# Antibody Fv variants against a streptococcal CHAP domain-containing protein

Target, a CHAP domain-containing protein from Streptococcaceae (possibly a single domain of it): MQQNHPYAGGGCTDFVWQYFAAKGIYIANIVNGNGGYWGTNGVSQGVLRRTNLAPGVIASGFTDHFTGYGTSTTARTSPYGHVAVVTGVNPDGTFNVQEAGYGGTFPWGNVRTNISPENVVFLLPN

Starting Fv: VH: QVQLVQSGAEVKKPGASVKVSCKASGYRFRRFVIHWVRQAPGQGLEWMGRIYPQNGETKYAPRLQDRVTMTRDTSTSTVYMELSSLRSEDTAVYYCARSGPFGVIDYWGQGTTVTVSS VL: DVVMTQSPLSLPVTLGQPASISCKSSQSRSTYNVVALLHWFQQRPGQSPRRLIYRAVDRFSGVPDRFSGSGSGTDFTLKISRVEAEDVGVYYCMQGGQNHTTFGQGTRLEIK

Structure prediction before any mutation:
Amino acid sequence: MQQNHPYAGGGCTDFVWQYFAAKGIYIANIVNGNGGYWGTNGVSQGVLRRTNLAPGVIASGFTDHFTGYGTSTTARTSPYGHVAVVTGVNPDGTFNVQEAGYGGTFPWGNVRTNISPENVVFLLPN
Amino acid sequence: QVQLVQSGAEVKKPGASVKVSCKASGYRFRRFVIHWVRQAPGQGLEWMGRIYPQNGETKYAPRLQDRVTMTRDTSTSTVYMELSSLRSEDTAVYYCARSGPFGVIDYWGQGTTVTVSS
Amino acid sequence: DVVMTQSPLSLPVTLGQPASISCKSSQSRSTYNVVALLHWFQQRPGQSPRRLIYRAVDRFSGVPDRFSGSGSGTDFTLKISRVEAEDVGVYYCMQGGQNHTTFGQGTRLEIK
Repeated sequence: MQQNHPYAGGGCTDFVWQYFAAKGIYIANIVNGNGGYWGTNGVSQGVLRRTNLAPGVIASGFTDHFTGYGTSTTARTSPYGHVAVVTGVNPDGTFNVQEAGYGGTFPWGNVRTNISPENVVFLLPN
Repeated sequence: QVQLVQSGAEVKKPGASVKVSCKASGYRFRRFVIHWVRQAPGQGLEWMGRIYPQNGETKYAPRLQDRVTMTRDTSTSTVYMELSSLRSEDTAVYYCARSGPFGVIDYWGQGTTVTVSS
Repeated sequence: DVVMTQSPLSLPVTLGQPASISCKSSQSRSTYNVVALLHWFQQRPGQSPRRLIYRAVDRFSGVPDRFSGSGSGTDFTLKISRVEAEDVGVYYCMQGGQNHTTFGQGTRLEIK
């Protein structure tokens, strides 16, 4: 694992950075780039672009079902939001991820399945 | 450098319990799940369960959940697996293994031989 | 419960020749996209298992490029392009995340 990068010491953002770095893709720093803000600040700063749900893209969002703070697709308990790597798309339109949690909420490389795409944005590095 | 170092071999009688330790070093111990996997002589690998050291949360294989207990000590970066009510079919090499940066087992301990004999 | 079925269970190979090992998953429930959860391990005689391939296709650091993984859905393959003497051992596929894990039965690779 690389230690000298903009997201070192982060949970979810560090995981996503490491995932892409292993493929030779280095995500630049996003000012005010807590995980949920990747879909806004990451895009406006030219670091990321929005895309369709597909394996290998970044998922970003704030709602509890995605951050791991609950199951609601509309409630937002986390002020930081979350990012994860999409590992697959299910026939019912839900998606699966690999991730790490802010403050250790998910172990490094945690897998969740069957996540609703509601209120989640999908991104790729520029 | 990631290392998982296990406690030494054990010989037990049926009905006893065994507690195997696994000391981790070279990484952020609390961040990564540790699995326990056993291998009976001449047999394949059998997953026993796992522990998340950050909060101590465990998941056990259904066949073993009544007899297995996993714990951790974050101050010594050590996990423990205890198997109770031992039977001769519990004779195996017991491995701890780390779930690494990609959510996949990447490093294995050296193994601990547990022999259960009358 | 997920069952991982490997074939063949015994694989005698001539040095320098290719080898191919199949792994099939019985289930498509919450683990439907098995690619991210499918991994390969090598266990040499008398040793602990060691990492080989993760996420079906990605080699761990230090694994020779003669090893490759492929597959999708429920069907996966490990290939060795040119078998060397050090490749003798048992190869396991594994499916699962951190909450539940299932191993294949193993494929014993031998030099004939």

The site centres on a target loop running from Gly104 to Trp108 and the strand that follows it through Val111. In the starting model, VH covers the loop and reaches target Met1 and Gln98, while VL lies against the strand and target Thr87. All structures are computed, and every statement about binding is a prediction drawn from the modelled interface, not a measurement.

Residues are numbered sequentially along each chain, without an antibody numbering scheme. Each trial is compared with its parent, the best design up to that point.

## CDR-H1 and the target loop

Trial 1, VH R31Y in CDR-H1, is predicted to impair binding. In the parent, VH Arg31 shares a main-chain hydrogen bond with target Trp108, whereas the variant cannot be placed reliably. Tyrosine could in principle make the same bond, so that contact does not explain the preference for arginine.

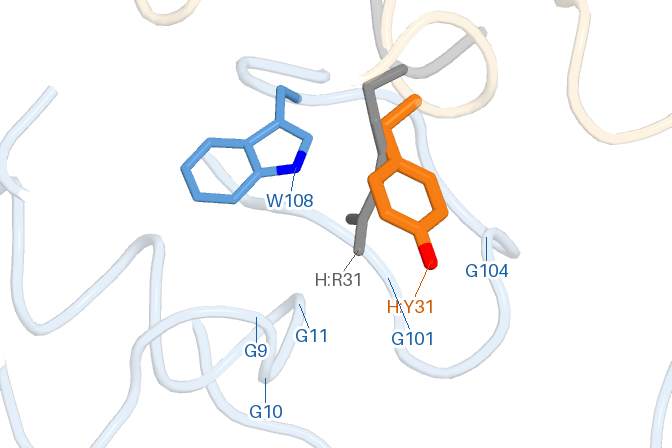
VH R31Y near target Gly10, Gly104 and Trp108, with the old side chain in gray, the new one in orange and target residues in blue. The close-ups each come from a single predicted structure, whose polar contacts are dashed; only those that persist from model to model count as bonds in the text.

## VL and the target strands

In trial 2, VL L37R in CDR-L1 reduces predicted binding. The leucine rests against target Val111, and with arginine the model finds no dependable arrangement. A long, charged side chain probably suits this nonpolar contact poorly.

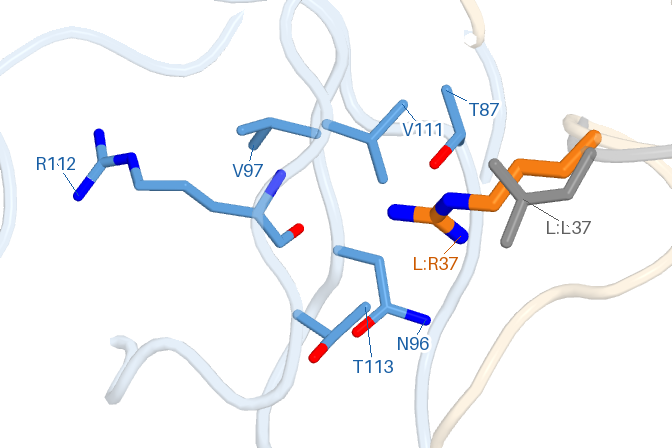
VL L37R, overlaid on the parent's pose, near target Thr87, Val111 and Arg112.

Trial 3, VL G97A in CDR-L3, is predicted to be beneficial. Glycine has no consistent contact, while alanine meets target Val111. Elsewhere, VL Asn33 gains packing and a hydrogen bond with target Asn96. The added methyl group plausibly fills a small hydrophobic gap and may steady the loop. This variant becomes the parent.

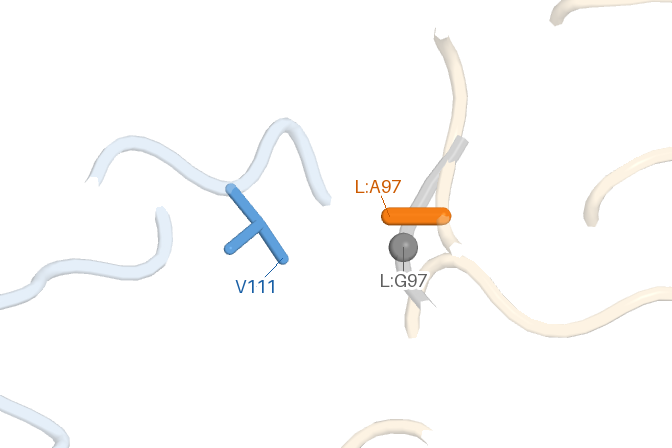
VL G97A beside target Val111.

With VL Y32S in CDR-L1, trial 4 leaves predicted binding essentially unchanged. The tyrosine lies across target Val89, Asn90 and Pro91, whereas serine only grazes Thr87, Gly88 and Val89. VL Asn33 loses its hydrogen bond to target Asn96, and VH Arg31 gains one to the backbone of target Gly10. Either these changes offset each other or the ring contributes little. The parent is kept.

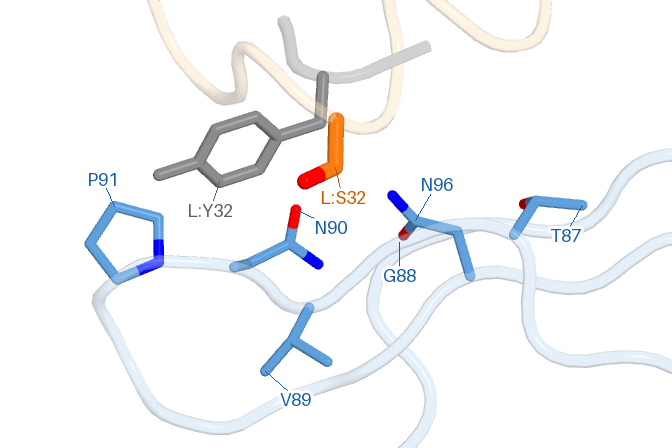
VL Y32S with target Thr87 through Pro91 and Asn96.

## CDR-H3 and the neighbouring VL loops

Trial 5 combines VH P101Q in CDR-H3 with VL A97Y, and the pair is predicted to be neutral. Glutamine retains the proline's main-chain hydrogen bond to target Trp108 and adds contact with target Met1. Tyrosine meets target Val111, as alanine does. The larger side chains bring no net advantage, although opposing effects cannot be excluded, and neither is carried forward.

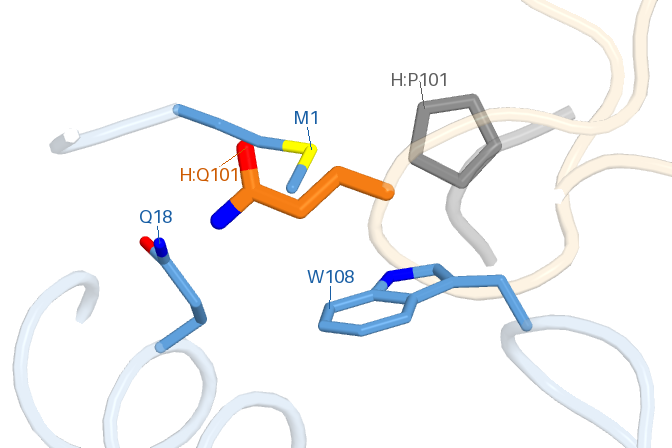
VH P101Q among target Met1, Gln18 and Trp108.

In trial 6, VH G103S in CDR-H3 is predicted to be strongly deleterious. The glycine sits in light contact with target Gln98 and Gly109, and the serine variant yields no trustworthy complex. The position may leave little room for a side chain, or it may need a backbone conformation that glycine adopts most easily.

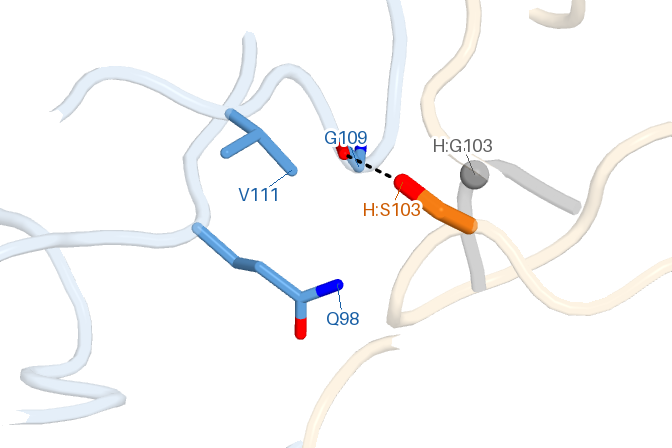
VH G103S near target Gln98, Gly109 and Val111.

Trial 7 introduces VL Y32Q, and predicted binding is about unchanged. The ring's packing against target Val89, Asn90 and Pro91 gives way to glancing contact with Pro55 and Gly88. Together with the serine result, this suggests that an aromatic residue is dispensable here. The parent stays as it is.

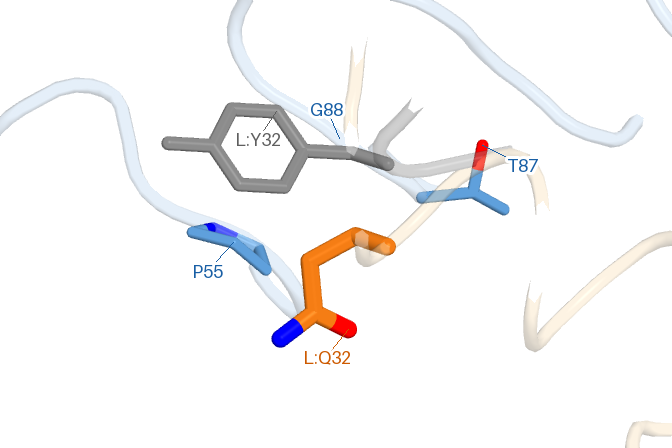
VL Y32Q near target Pro55, Thr87 and Gly88, with the parent overlaid on the new pose.

## CDR-H2 and the target loop

Trial 8, VH Y52L in CDR-H2, is predicted to impair binding severely. Tyrosine hydrogen-bonds to the backbone of target Gly104 and nestles against Gly104, Phe106 and Pro107. The leucine variant has no reliable placement. Leucine is hydrophobic but lacks both the flat ring and the hydroxyl, so hydrophobicity alone appears insufficient.

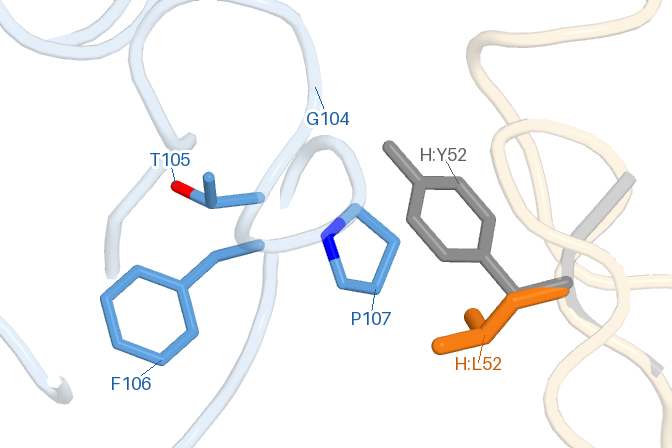
VH Y52L, overlaid on the parent's pose, beside target Gly104 through Pro107.

Trial 9 pairs VH Y52R with VL R55S in CDR-L2, and predicted binding is greatly reduced. The pair removes both the tyrosine that fits the target loop and the arginine that, in this parent, hydrogen-bonds to target Gln98. No convincing complex emerges. Losing the tyrosine could be enough, given trial 8, but the separate effects are unknown.

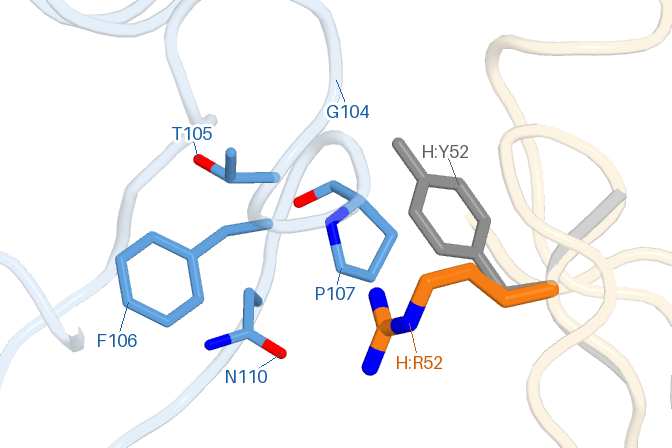
VH Y52R, overlaid on the parent's pose, near target Gly104, Phe106, Pro107 and Asn110.

## CDR-H3 between target Gln98 and Trp108

In trial 10, VH G103W with VL Y32S is predicted to be deleterious. Where glycine skims target Gln98 and Gly109, tryptophan reaches Val111, and the serine trades the tyrosine's packing for faint contact with target Asn90 and Asn96. The Fv shifts. VH Arg28 gains a salt bridge with target Asp14, and VH Arg31 and Tyr52 gain hydrogen bonds to the target backbone at Gly10 and Phe106, respectively.

However, VH Pro101 and Phe102 lose their main-chain bonds to target Trp108 and Gln98, and VL Asn33 no longer packs against target Asn96. Since Y32S alone is neutral, the tryptophan is the likelier cause, perhaps because its bulk displaces CDR-H3.

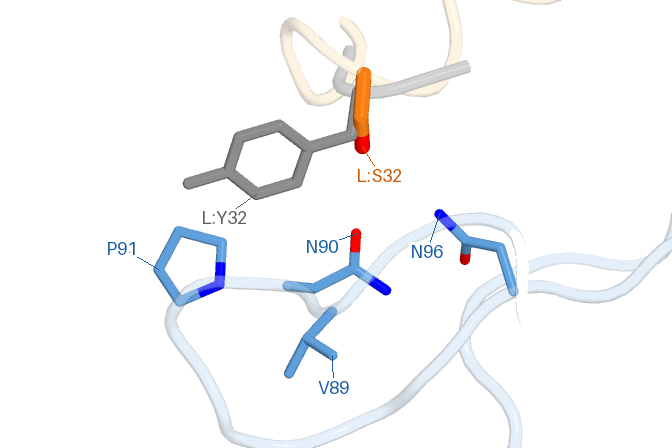
VL Y32S near target Val89, Asn90, Pro91 and Asn96.

Trial 11, VH P101L, is predicted to improve binding. Proline engages target Trp108 through a main-chain hydrogen bond, while leucine packs against that residue. VH Arg31 also gains a bond to the backbone of target Gly10. A flexible aliphatic side chain probably complements the broad indole ring. The mutation joins VL G97A in the new parent.

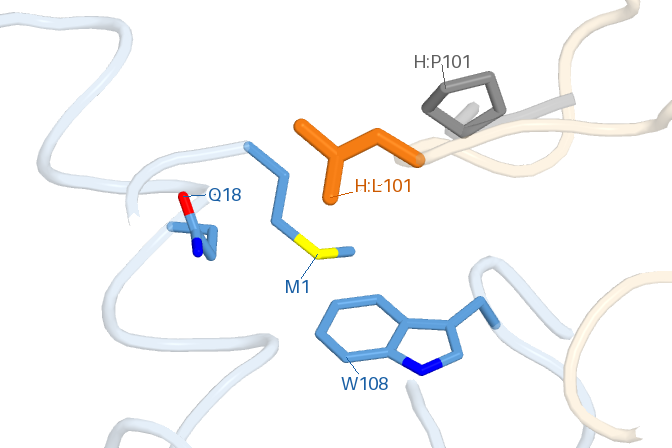
VH P101L with target Met1, Gln18 and Trp108.

Trial 12 makes VH L101I and VH F102L together, which reduces predicted binding. Isoleucine still contacts target Trp108 and adds Met1. Leucine at VH 102 keeps the main-chain bond to target Gln98 but loses the phenylalanine's contact with target Tyr19, and VL Tyr32 comes away from target Asn90 and Pro91. Lost aromatic packing is a reasonable explanation, though the branching of isoleucine may also matter.

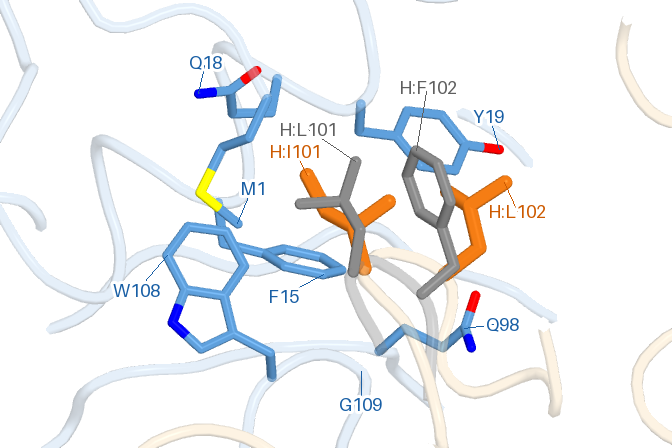
VH L101I and F102L among target Met1, Tyr19, Gln98 and Trp108.

## CDR-L1 and CDR-L3 around target Val111

In trial 13, VL Y32R with VL G96Q in CDR-L3 improves predicted binding. Arginine gives up the tyrosine's contacts with target Asn90 and Pro91 and finds no lasting partner. Glutamine reaches target Val111 from a position that had no stable contact.

The Fv also repositions. VL Leu37 meets target Gln98, and VL Arg55 lies against target Tyr19 and hydrogen-bonds to target Gln98. Meanwhile, VL Ala97 loosens from target Val111, and VL Gln98 loses its packing and hydrogen bond with target Asn110. The benefit may come from this overall reseating and cannot be assigned to either mutation alone. Both are carried forward.

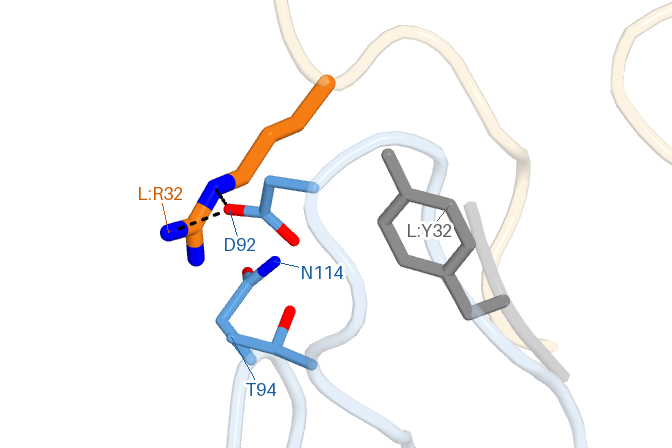
VL Y32R near target Asp92, Thr94 and Asn114, with the parent overlaid on the new pose.

Trial 14, VL V34I in CDR-L1 with VL A97Y, is predicted to be highly deleterious. Neither residue at VL 34 holds a target contact, and tyrosine loses even the alanine's marginal touch on target Val111. VL Leu37 and Arg55 both disengage from target Gln98, although VH Leu101 and Phe102 gain packing with target Trp108 and Tyr19. The harm seems indirect, possibly through altered VL loop shape. A97Y is also part of the neutral pair in trial 5, so it cannot simply be blamed here.

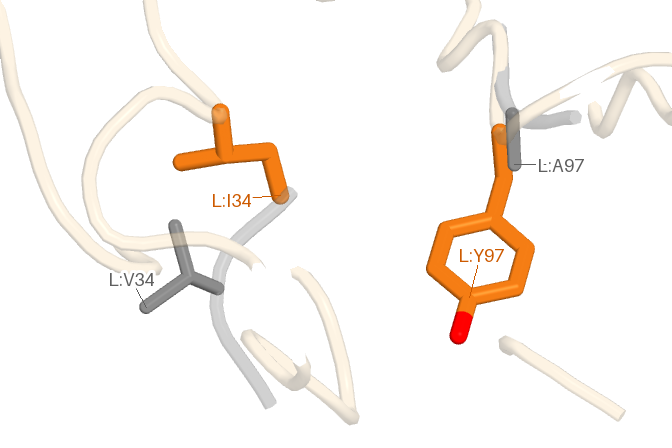
VL V34I and A97Y, with the parent overlaid on the new pose and no target residue close enough to be drawn.

## VH around target Pro107 and Trp108

With VH Y52S and VL V34L, trial 15 sharply reduces predicted binding. The variant cannot be positioned with any certainty. Serine has a hydroxyl but is probably too short to replace the tyrosine's bond to target Gly104 or its cover of Phe106 and Pro107. VL Val34 has no regular target contact in the parent, but an indirect cost of changing it remains possible.

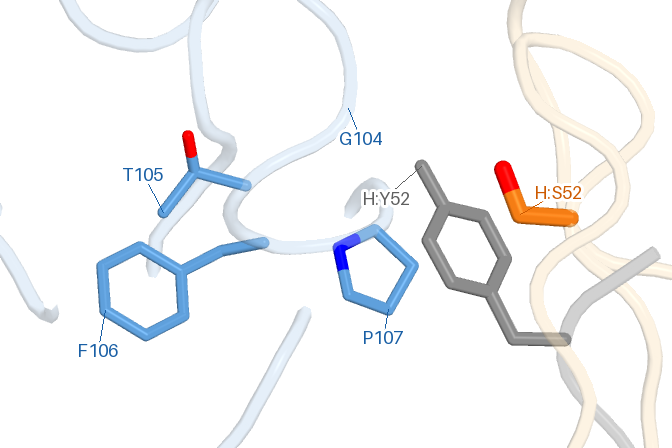
VH Y52S beside target Gly104 through Pro107.

Trial 16, VH G100S in CDR-H3, is predicted to impair binding. Glycine and serine both merely brush target Trp108, and VH Leu101 gains packing with target Gln18 and Trp108. The contacts do not account for the result.

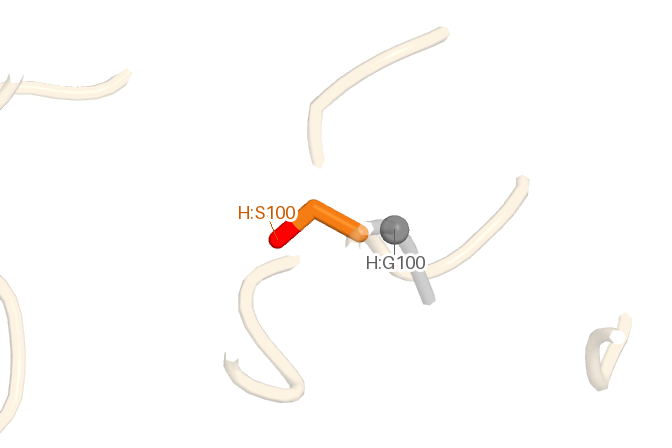
VH G100S, with no target residue close enough to be drawn.

## The whole interface

The best design is the variant from trial 13, which carries VH P101L and VL Y32R, G96Q and G97A. Its predicted binding is greatly improved over the start, and its interface is modelled with confidence.

Best-ranked Fv: VH: QVQLVQSGAEVKKPGASVKVSCKASGYRFRRFVIHWVRQAPGQGLEWMGRIYPQNGETKYAPRLQDRVTMTRDTSTSTVYMELSSLRSEDTAVYYCARSGLFGVIDYWGQGTTVTVSS VL: DVVMTQSPLSLPVTLGQPASISCKSSQSRSTRNVVALLHWFQQRPGQSPRRLIYRAVDRFSGVPDRFSGSGSGTDFTLKISRVEAEDVGVYYCMQQAQNHTTFGQGTRLEIK

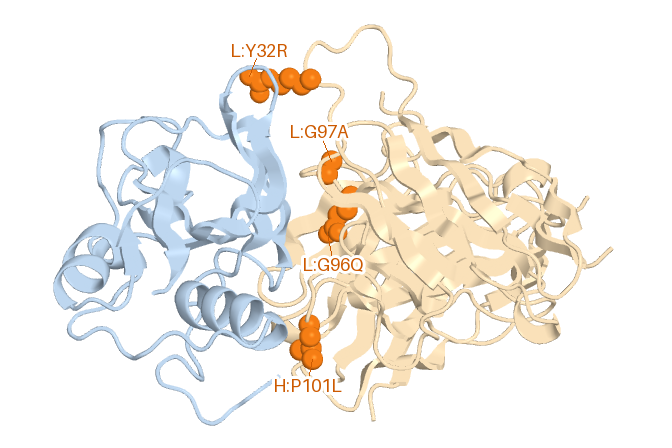
The whole complex, with the target in pale blue, the Fv in pale orange and side chains that differ from the start as orange spheres.

On the VH side, the predictions favor a close fit to the target loop. Tyr52 supplies a ring against target Phe106 and Pro107 and a hydrogen bond to the Gly104 backbone, while VH Phe32 and Val33 cover target Trp108 and Pro107. VH Arg31 bonds to the target backbone at Gly10 and Trp108. In CDR-H3, the preferred pattern is leucine at 101 and phenylalanine at 102, with main-chain bonds to target Trp108 and Gln98, flanked by glycines at 100 and 103.

On the VL side, the predictions favor uncharged residues around target Val111 and Thr87: leucine at 37, alanine over glycine at 97, and glutamine at 96, which is tested only alongside Y32R. VL Arg55 engages target Tyr19 and Gln98, and VL Gln98 engages target Arg112 and Thr113. VL 32 accepts polar side chains of varied size.

The predictions argue against replacing VH Tyr52, putting tyrosine at VH 31, adding side chains to the CDR-H3 glycines or placing arginine at VL 37. Changes at VH 102, VL 34 and VL 55 also warrant caution, though each appears only in an unfavorable pair.